Client: A leucine on one of the target's strands lies against both contacting helices of my binder. The target is a WYL domain-containing protein from Bacteroidota, or possibly one domain of it.

Target: MAAVTPNIQFTLLVKIEGRLREFNFRKRSAQLYDVDTADEKGARFQFNWKEVDGAWEITSLANLPDWIRRNTSSLREKFHEHLL

Starting 93-residue minibinder: SEIEEFEREILAGLRKSKKAALRVFIKYLRKAQKSKRPEAKFRGLIRGVLRALGKLEGNEKRREYFEKLLVKLVQSPPEERLKHLEEAEKKAN

Structure prediction before any mutation:
């Protein structure tokens, strides 16, 4: 029997452009996470992480810094490792 | 703030030695584990170490050591994290 949908949260540490970055994931559905991260100055950024055609992507790009937007592949790789 | 104070102390420790930095980390992790929101406090400590490592110049081995340590702590059950730090501190020069 599948568990009732718990409040699943976890942290991934991903090296991006020479810096280890913290990404905090909160599951909203089978195909959707809310993600929270911060830069080295403490500024906070949030985005949605959604599975589209078998690949996880950022779908809410408003006001995201370039180091997040251009490194989606690295985040996806770590995310898949975590799920396996 | 408490995260800013931690960052300052952990950076000073990082500049001295692995052992000095680990002692600071242990001190603050103990406080976090006694707090009302230990996981939120732990995430704050992660941010503080990452900010301090970003300011640490010219010690790639020490940076790599603490990056690997952070990954280990995040992957560990919360109740094992302090033990891991204490073991690391005993081994450090």
């Amino acid at each position: 029997m599948a568990a009732v949908t718990p409040n699943i949260q976890f942290t991934l540490l991903v090296k991006i452009e020479g810096r280890l970055r913290e990404f905090n994931f909160r599951k909203r559905s089978a195909q959707l996470y809310d993600v929270d991260t911060a830069d080295e100055k403490g500024a906070r950024f949030q985005f949605n992480w959604k599975e589209v055609d078998g690949a996880w992507e950022i779908t809410s790009l408003a006001n995201l810094p370039d180091w997040i937007r251009r490194n989606t592949s690295s985040l996806r790789e770590k995310f898949h490792e975590h799920l396996l | 703030s408490e995260i800013e104070e931690f960052e300052r102390e952990i950076l000073a420790g990082l500049r001295k030695s692995k052992k000095a930095a680990l002692r600071v980390f242990i001190k603050y992790l103990r406080k976090a584990q006694k707090s009302k929101r230990p996981e939120a406090k732990f995430r704050g400590l992660i941010r503080g170490v990452l900010r301090a490592l970003g300011k640490l110049e010219g010690n790639e081995k020490r940076r790599e050591y603490f990056e690997k340590l952070l990954v280990k702590l995040v992957q560990s059950p919360p109740e094992e994290r302090l033990k891991h730090l204490e073991e690391a501190e005993k081994k450090a020069n």

Consultant: That is the target's L20, which meets the binder's L50 on helix 3 and E67 and V71 on helix 4. All structures and outcomes here are computed, and none comes from an assay.

Client: How would R51K change the binder's engagement with the target?

Consultant: Predicted engagement is about the same, so the starting design stays. Arginine on helix 3 grazes the target's K41 and G42, while lysine grazes E40. Both are long and positive, and neither takes a firm hold on this loop.

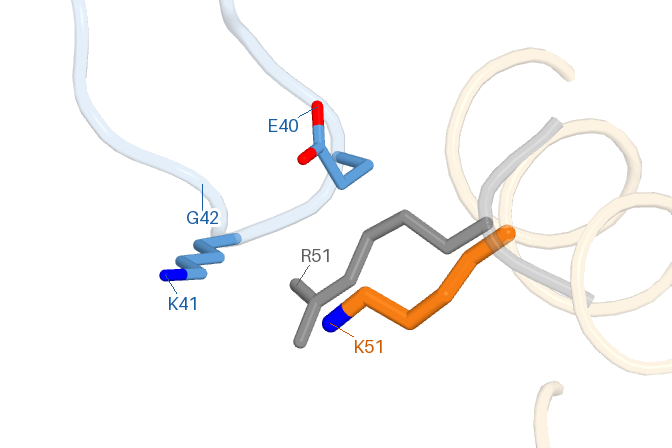
R51K near the target's E40, K41 and G42, with the old side chain gray, the new one orange and target residues blue. The close-ups each come from a single predicted structure, whose polar contacts are dashed; the description keeps to bonds found in a majority of the models.

Client: In which direction does V74N push binding?

Consultant: Upward, in the prediction, making this the best design so far. Like valine, asparagine on helix 4 rests against the target's L13, but its amide adds a hydrogen bond to the backbone of T11, a likely source of the gain. The binder's R47 also settles against the target's E22.

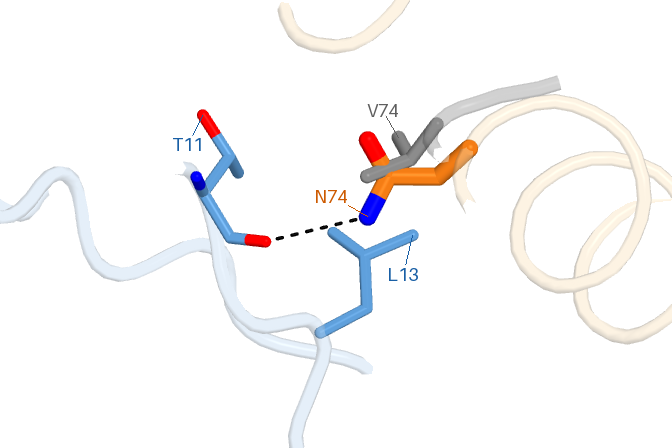
V74N with the target's T11 and L13.

Client: Should L50F be considered a gain-of-binding variant?

Consultant: No, predicted binding falls sharply, and we keep leucine. It nestles against the target's L20 and E22, whereas phenylalanine yields no reliable bound structure. The rigid ring may be too bulky for that space.

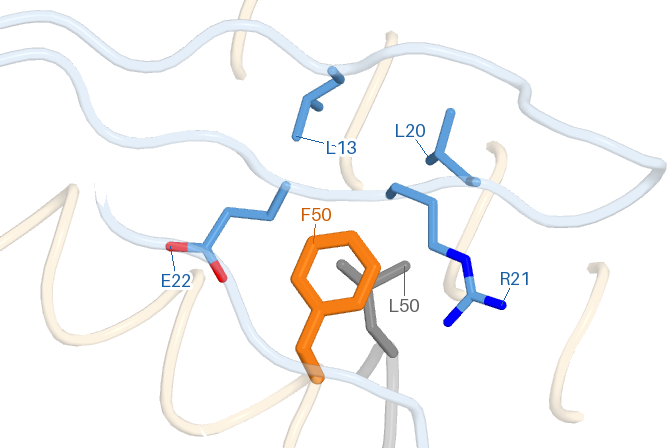
L50F with the target's L13, L20, R21 and E22.

Client: Does V71A favour binding or disfavour it?

Consultant: The prediction disfavours it, so valine stays. Valine covers the target's L13 and L20, while alanine only brushes L13. The shorter side chain probably leaves this hydrophobic patch underfilled.

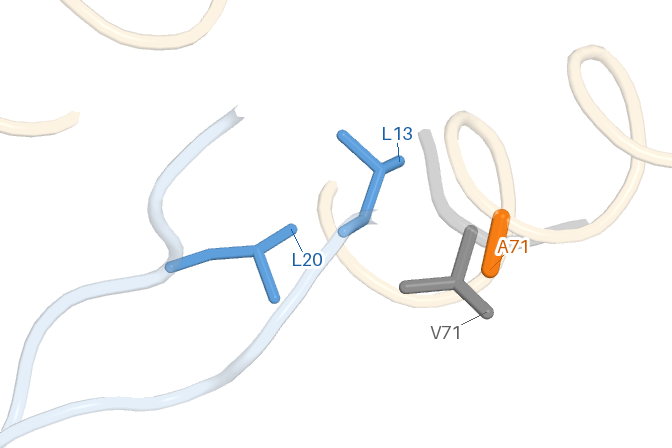
V71A with the target's L13 and L20.

Client: What does I46P do to the strength of the complex?

Consultant: It is predicted to weaken it greatly and is dropped. Isoleucine only skims the target's L13 and E22, yet with proline no convincing complex emerges. Proline lacks a backbone amide hydrogen and probably disrupts helix 3.

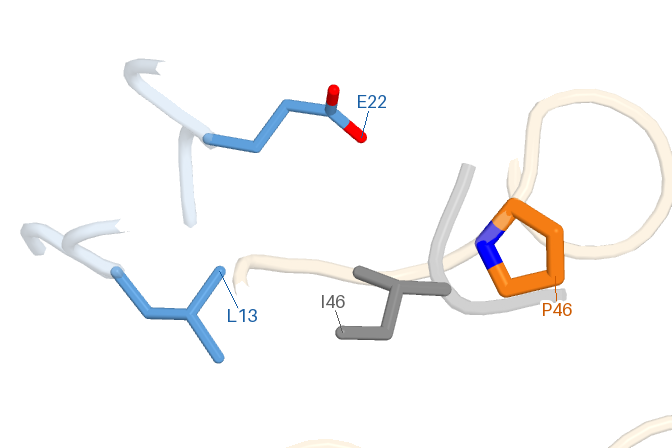
I46P laid onto the earlier design's pose, with the target's L13 and E22.

Client: How would R51L alter engagement?

Consultant: It greatly strengthens predicted engagement and becomes the best design so far. Arginine grazes the target's E40, and leucine lies lightly along D39 to G42. The binder's E67 also gains a hydrogen bond to the target's L20 backbone. Since lysine makes little difference, shedding a flexible positive side chain near the target's K41 may help the binder settle.

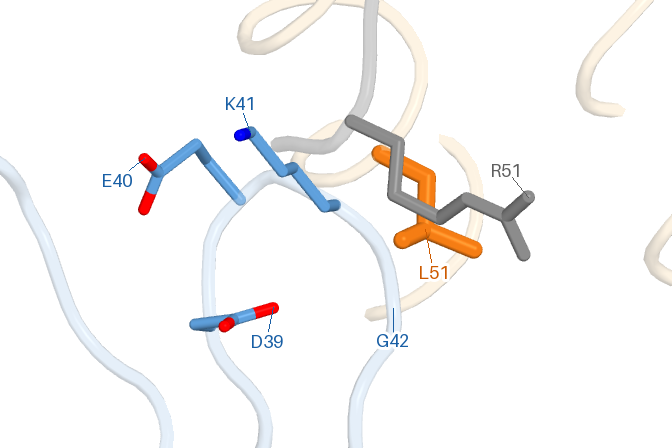
R51L with the target's D39, E40, K41 and G42.

Client: Which way does R47K push binding?

Consultant: Downward, by prediction, so it is set aside. Arginine on helix 3 forms salt bridges with the target's E22 and D36, though it lies against the positive R44. Lysine keeps the E22 bridge but loses D36, apparently paying for the same charge conflict with less compensation.

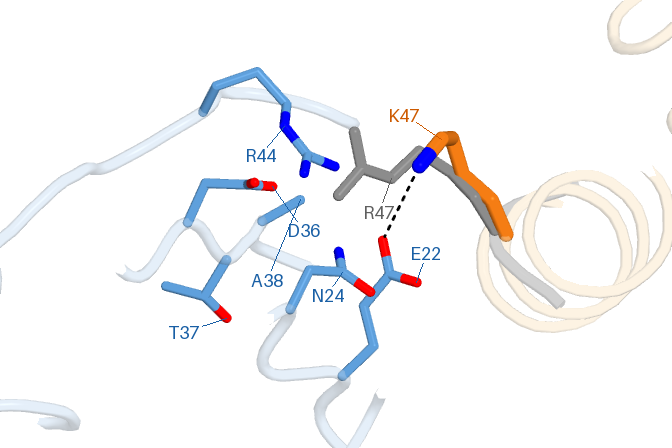
R47K with the target's E22, D36 and R44.

Client: Is E89H a gain-of-binding variant?

Consultant: No, it is predicted to be neutral and is not kept. Neither side chain at this helix 5 position makes lasting contact with the target.

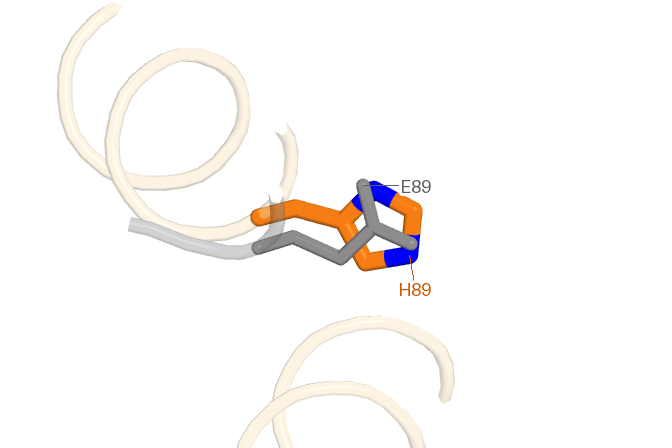
E89H, with no target residue close enough to draw.

Client: Does L50D favour binding?

Consultant: It strongly disfavours it in the prediction, and leucine stays. Its packing against the target's L20 and E22 gives way to no dependable pose. Aspartate would put a negative charge beside both a leucine and a glutamate. Together with phenylalanine, this suggests that shape and hydrophobicity both matter here.

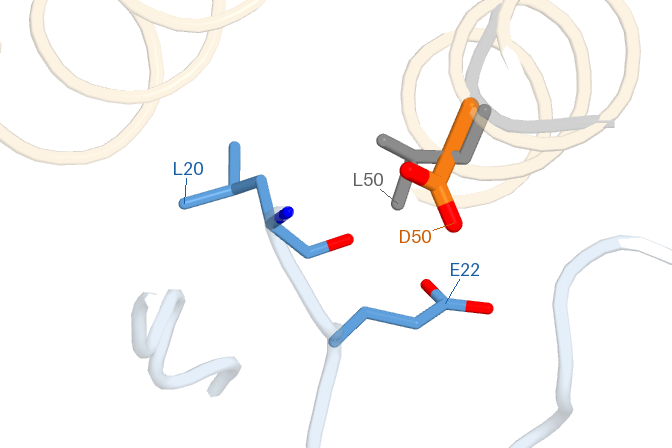
L50D laid onto the earlier design's pose, with the target's L20 and E22.

Client: What does Q75K do to the complex's strength?

Consultant: Nothing notable is predicted, so we keep glutamine. Neither residue at this helix 4 position steadily touches the target. The binder's R63 comes near the target's similarly charged K15, with no evident cost.

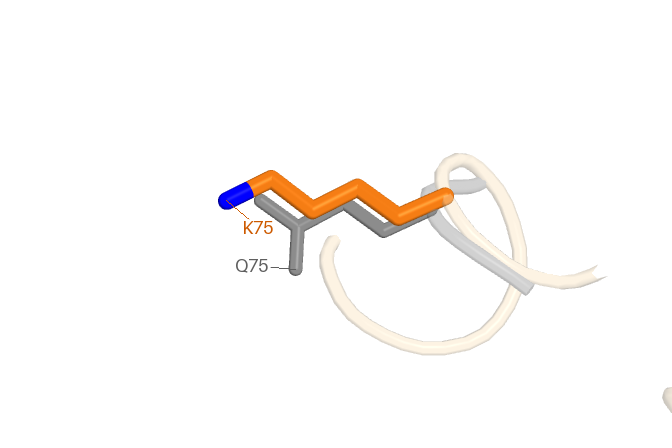
Q75K, with no target residue within drawing range.

Client: How would R47S change engagement?

Consultant: It strengthens predicted engagement and is now the best design so far. Serine trades arginine's salt bridges for a hydrogen bond to the target's E22. It also removes the positive charge beside the target's R44, which lysine retains, and that relief may outweigh the lost bridges. Elsewhere, the binder's L51 packs against the target's K41, while its L70 eases away from L20.

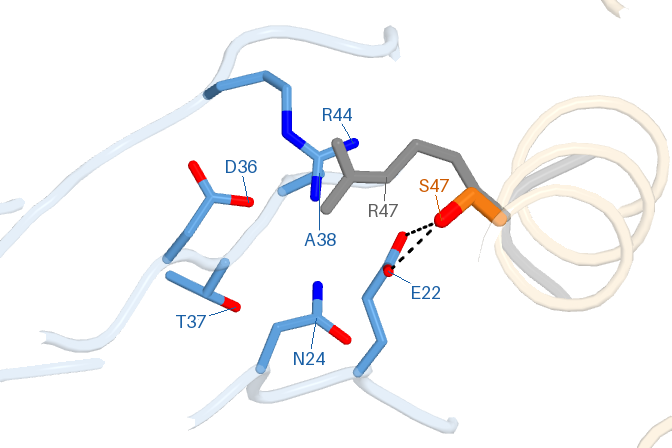
R47S with the target's E22, D36 and R44.

Client: With that serine in place, in which direction does Q75K push binding?

Consultant: Predicted binding stays put again, and glutamine remains. The position still has no steady partner on the target.

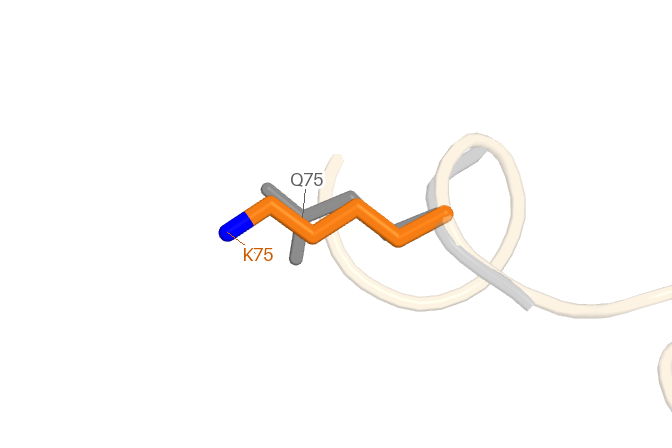
Q75K in the design carrying S47, with no target residue near enough to show.

Client: Should N74R count as a gain-of-binding variant?

Consultant: No, the predicted loss is large, and asparagine stays. It bonds to the target's T11 backbone while resting on L13, but arginine gives no trustworthy pose. It is probably too long for such a close approach to the strand.

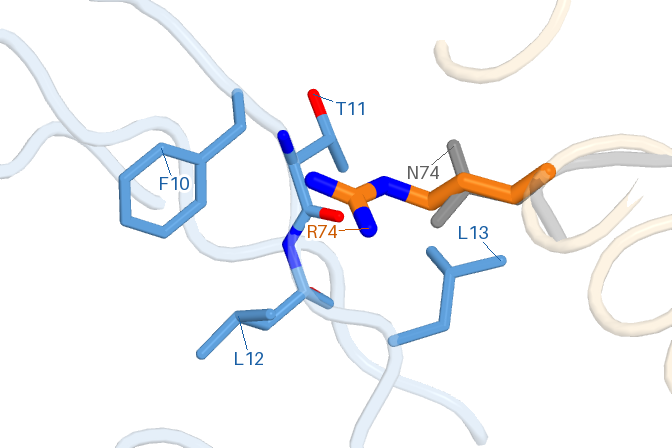
N74R laid onto the earlier design's pose, with the target's F10 through L13.

Client: Does L70I favour binding or disfavour it?

Consultant: It disfavours predicted binding and is dropped. Isoleucine on helix 4 packs more closely than leucine against the target's L13 and L20. However, the binder's R63 and E67 lose their hydrogen bonds to the target backbone at G18 and L20, respectively. The altered shape may nudge the helix out of line.

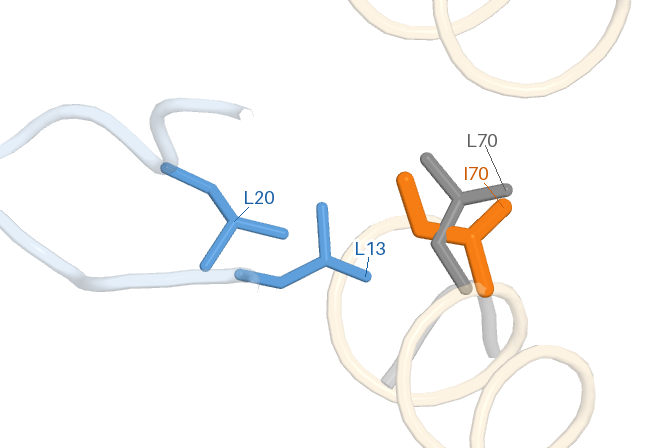
L70I with the target's L13 and L20.

Client: What does R43T do to the strength of the complex?

Consultant: It weakens the modelled complex, so arginine stays. From helix 3, arginine lies against the target's Q9 and hydrogen bonds to it. Threonine only brushes T11 and N24, and seems too short to reach Q9.

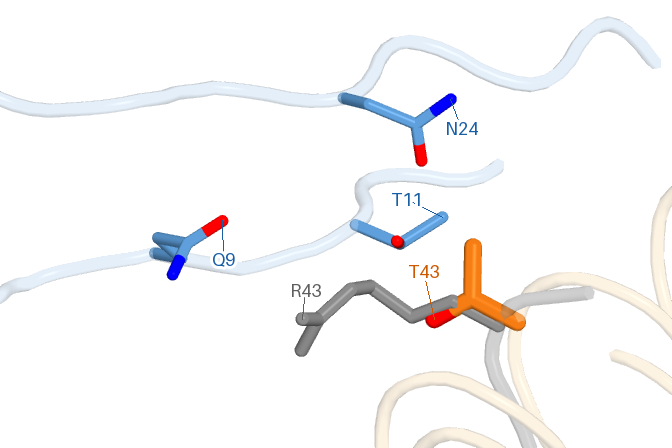
R43T with the target's Q9, T11 and N24.

Client: And how would R43Y change engagement?

Consultant: It greatly weakens predicted engagement and is not kept. Tyrosine leans on the target's T11 but also gives up Q9. Arginine's flexible reach and hydrogen bond appear to be worth more than that new packing.

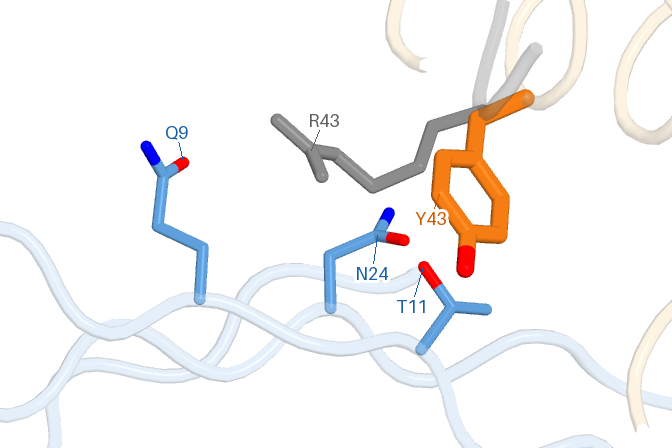
R43Y with the target's Q9, T11 and N24.

Client: Which way does L69I move binding?

Consultant: Essentially nowhere in the prediction, so leucine remains. Neither side chain at this helix 4 position holds on to the target. The neighbouring L70 regains packing against the target's L20, without clear benefit.

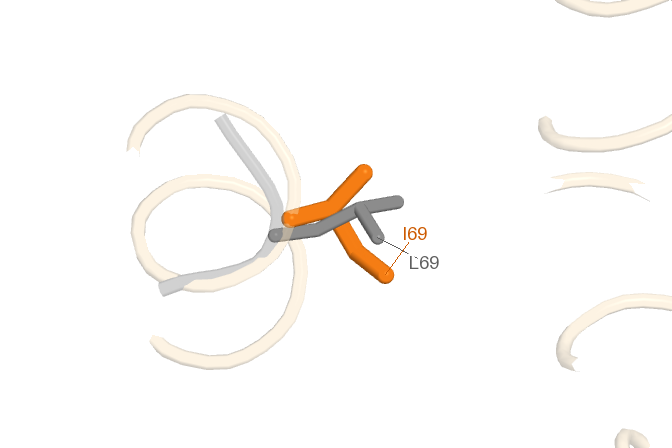
L69I, with no target residue close enough to draw.

Client: Is N74Q a gain-of-binding variant?

Consultant: No, it loses a great deal of predicted binding, and we keep asparagine. Glutamine preserves the contacts with the target's T11 backbone and L13, and the binder's L70 gains packing on L20. But the binder's R43 lets go of the target's Q9, and L51 comes off K41. Fitting the extra methylene may shift the whole binder.

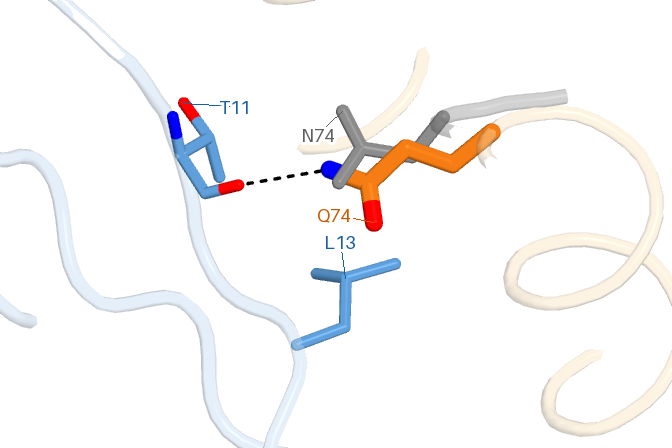
N74Q with the target's T11 and L13.

Client: Does L70M favour binding?

Consultant: The prediction strongly disfavours it, so leucine stays. Both side chains only graze the target's L13 and L20, and the contacts don't explain the loss.

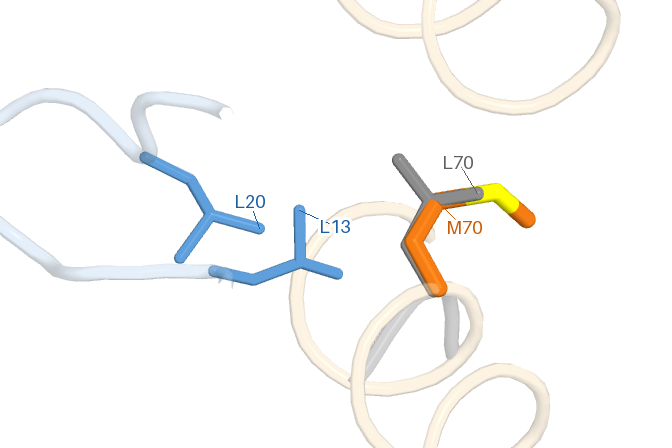
L70M with the target's L13 and L20.

Client: Which design is best overall?

Consultant: The one carrying V74N, R51L and R47S. Its predicted binding is far better than that of the start, and its interface is modelled with confidence.

Final design: SEIEEFEREILAGLRKSKKAALRVFIKYLRKAQKSKRPEAKFRGLISGVLLALGKLEGNEKRREYFEKLLVKLNQSPPEERLKHLEEAEKKAN

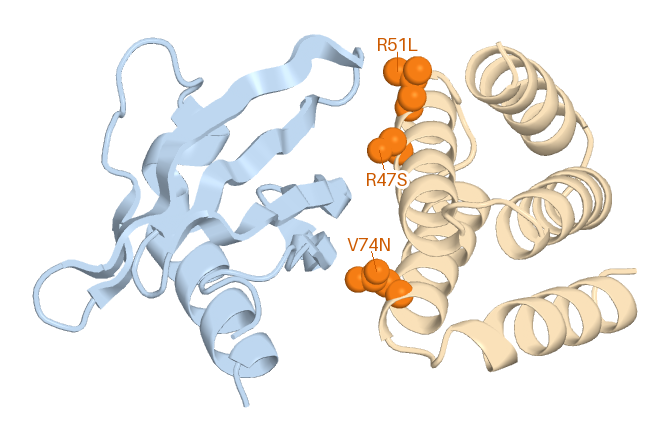
The final complex, with the target pale blue, the binder pale orange and side chains that differ from the start as orange spheres.

Client: So what does this target want from a binder?

Consultant: The predictions favour aliphatic side chains over its L13 and L20, supplied by the binder's L50 and V71, with leucine also preferred at 70. Around that patch, they favour polar groups of the right reach: the binder's N74 for the target's T11 backbone, R43 for Q9, and a small, neutral S47 for E22. Uncharged L51 suits the loop at the target's K41. The binder's E67 pairs with the target's K15 and the L20 backbone, and its R63 bonds to the G18 backbone, though neither position is varied in these rounds.

The predictions argue against a ring or negative charge at binder position 50, alanine at 71, proline at 46, and isoleucine or methionine at 70. They also disfavour longer side chains at 74, giving up arginine at 43, and positive charge at 47 or 51. The changes tried at 69, 75 and 89, which lack steady target contact, make little predicted difference.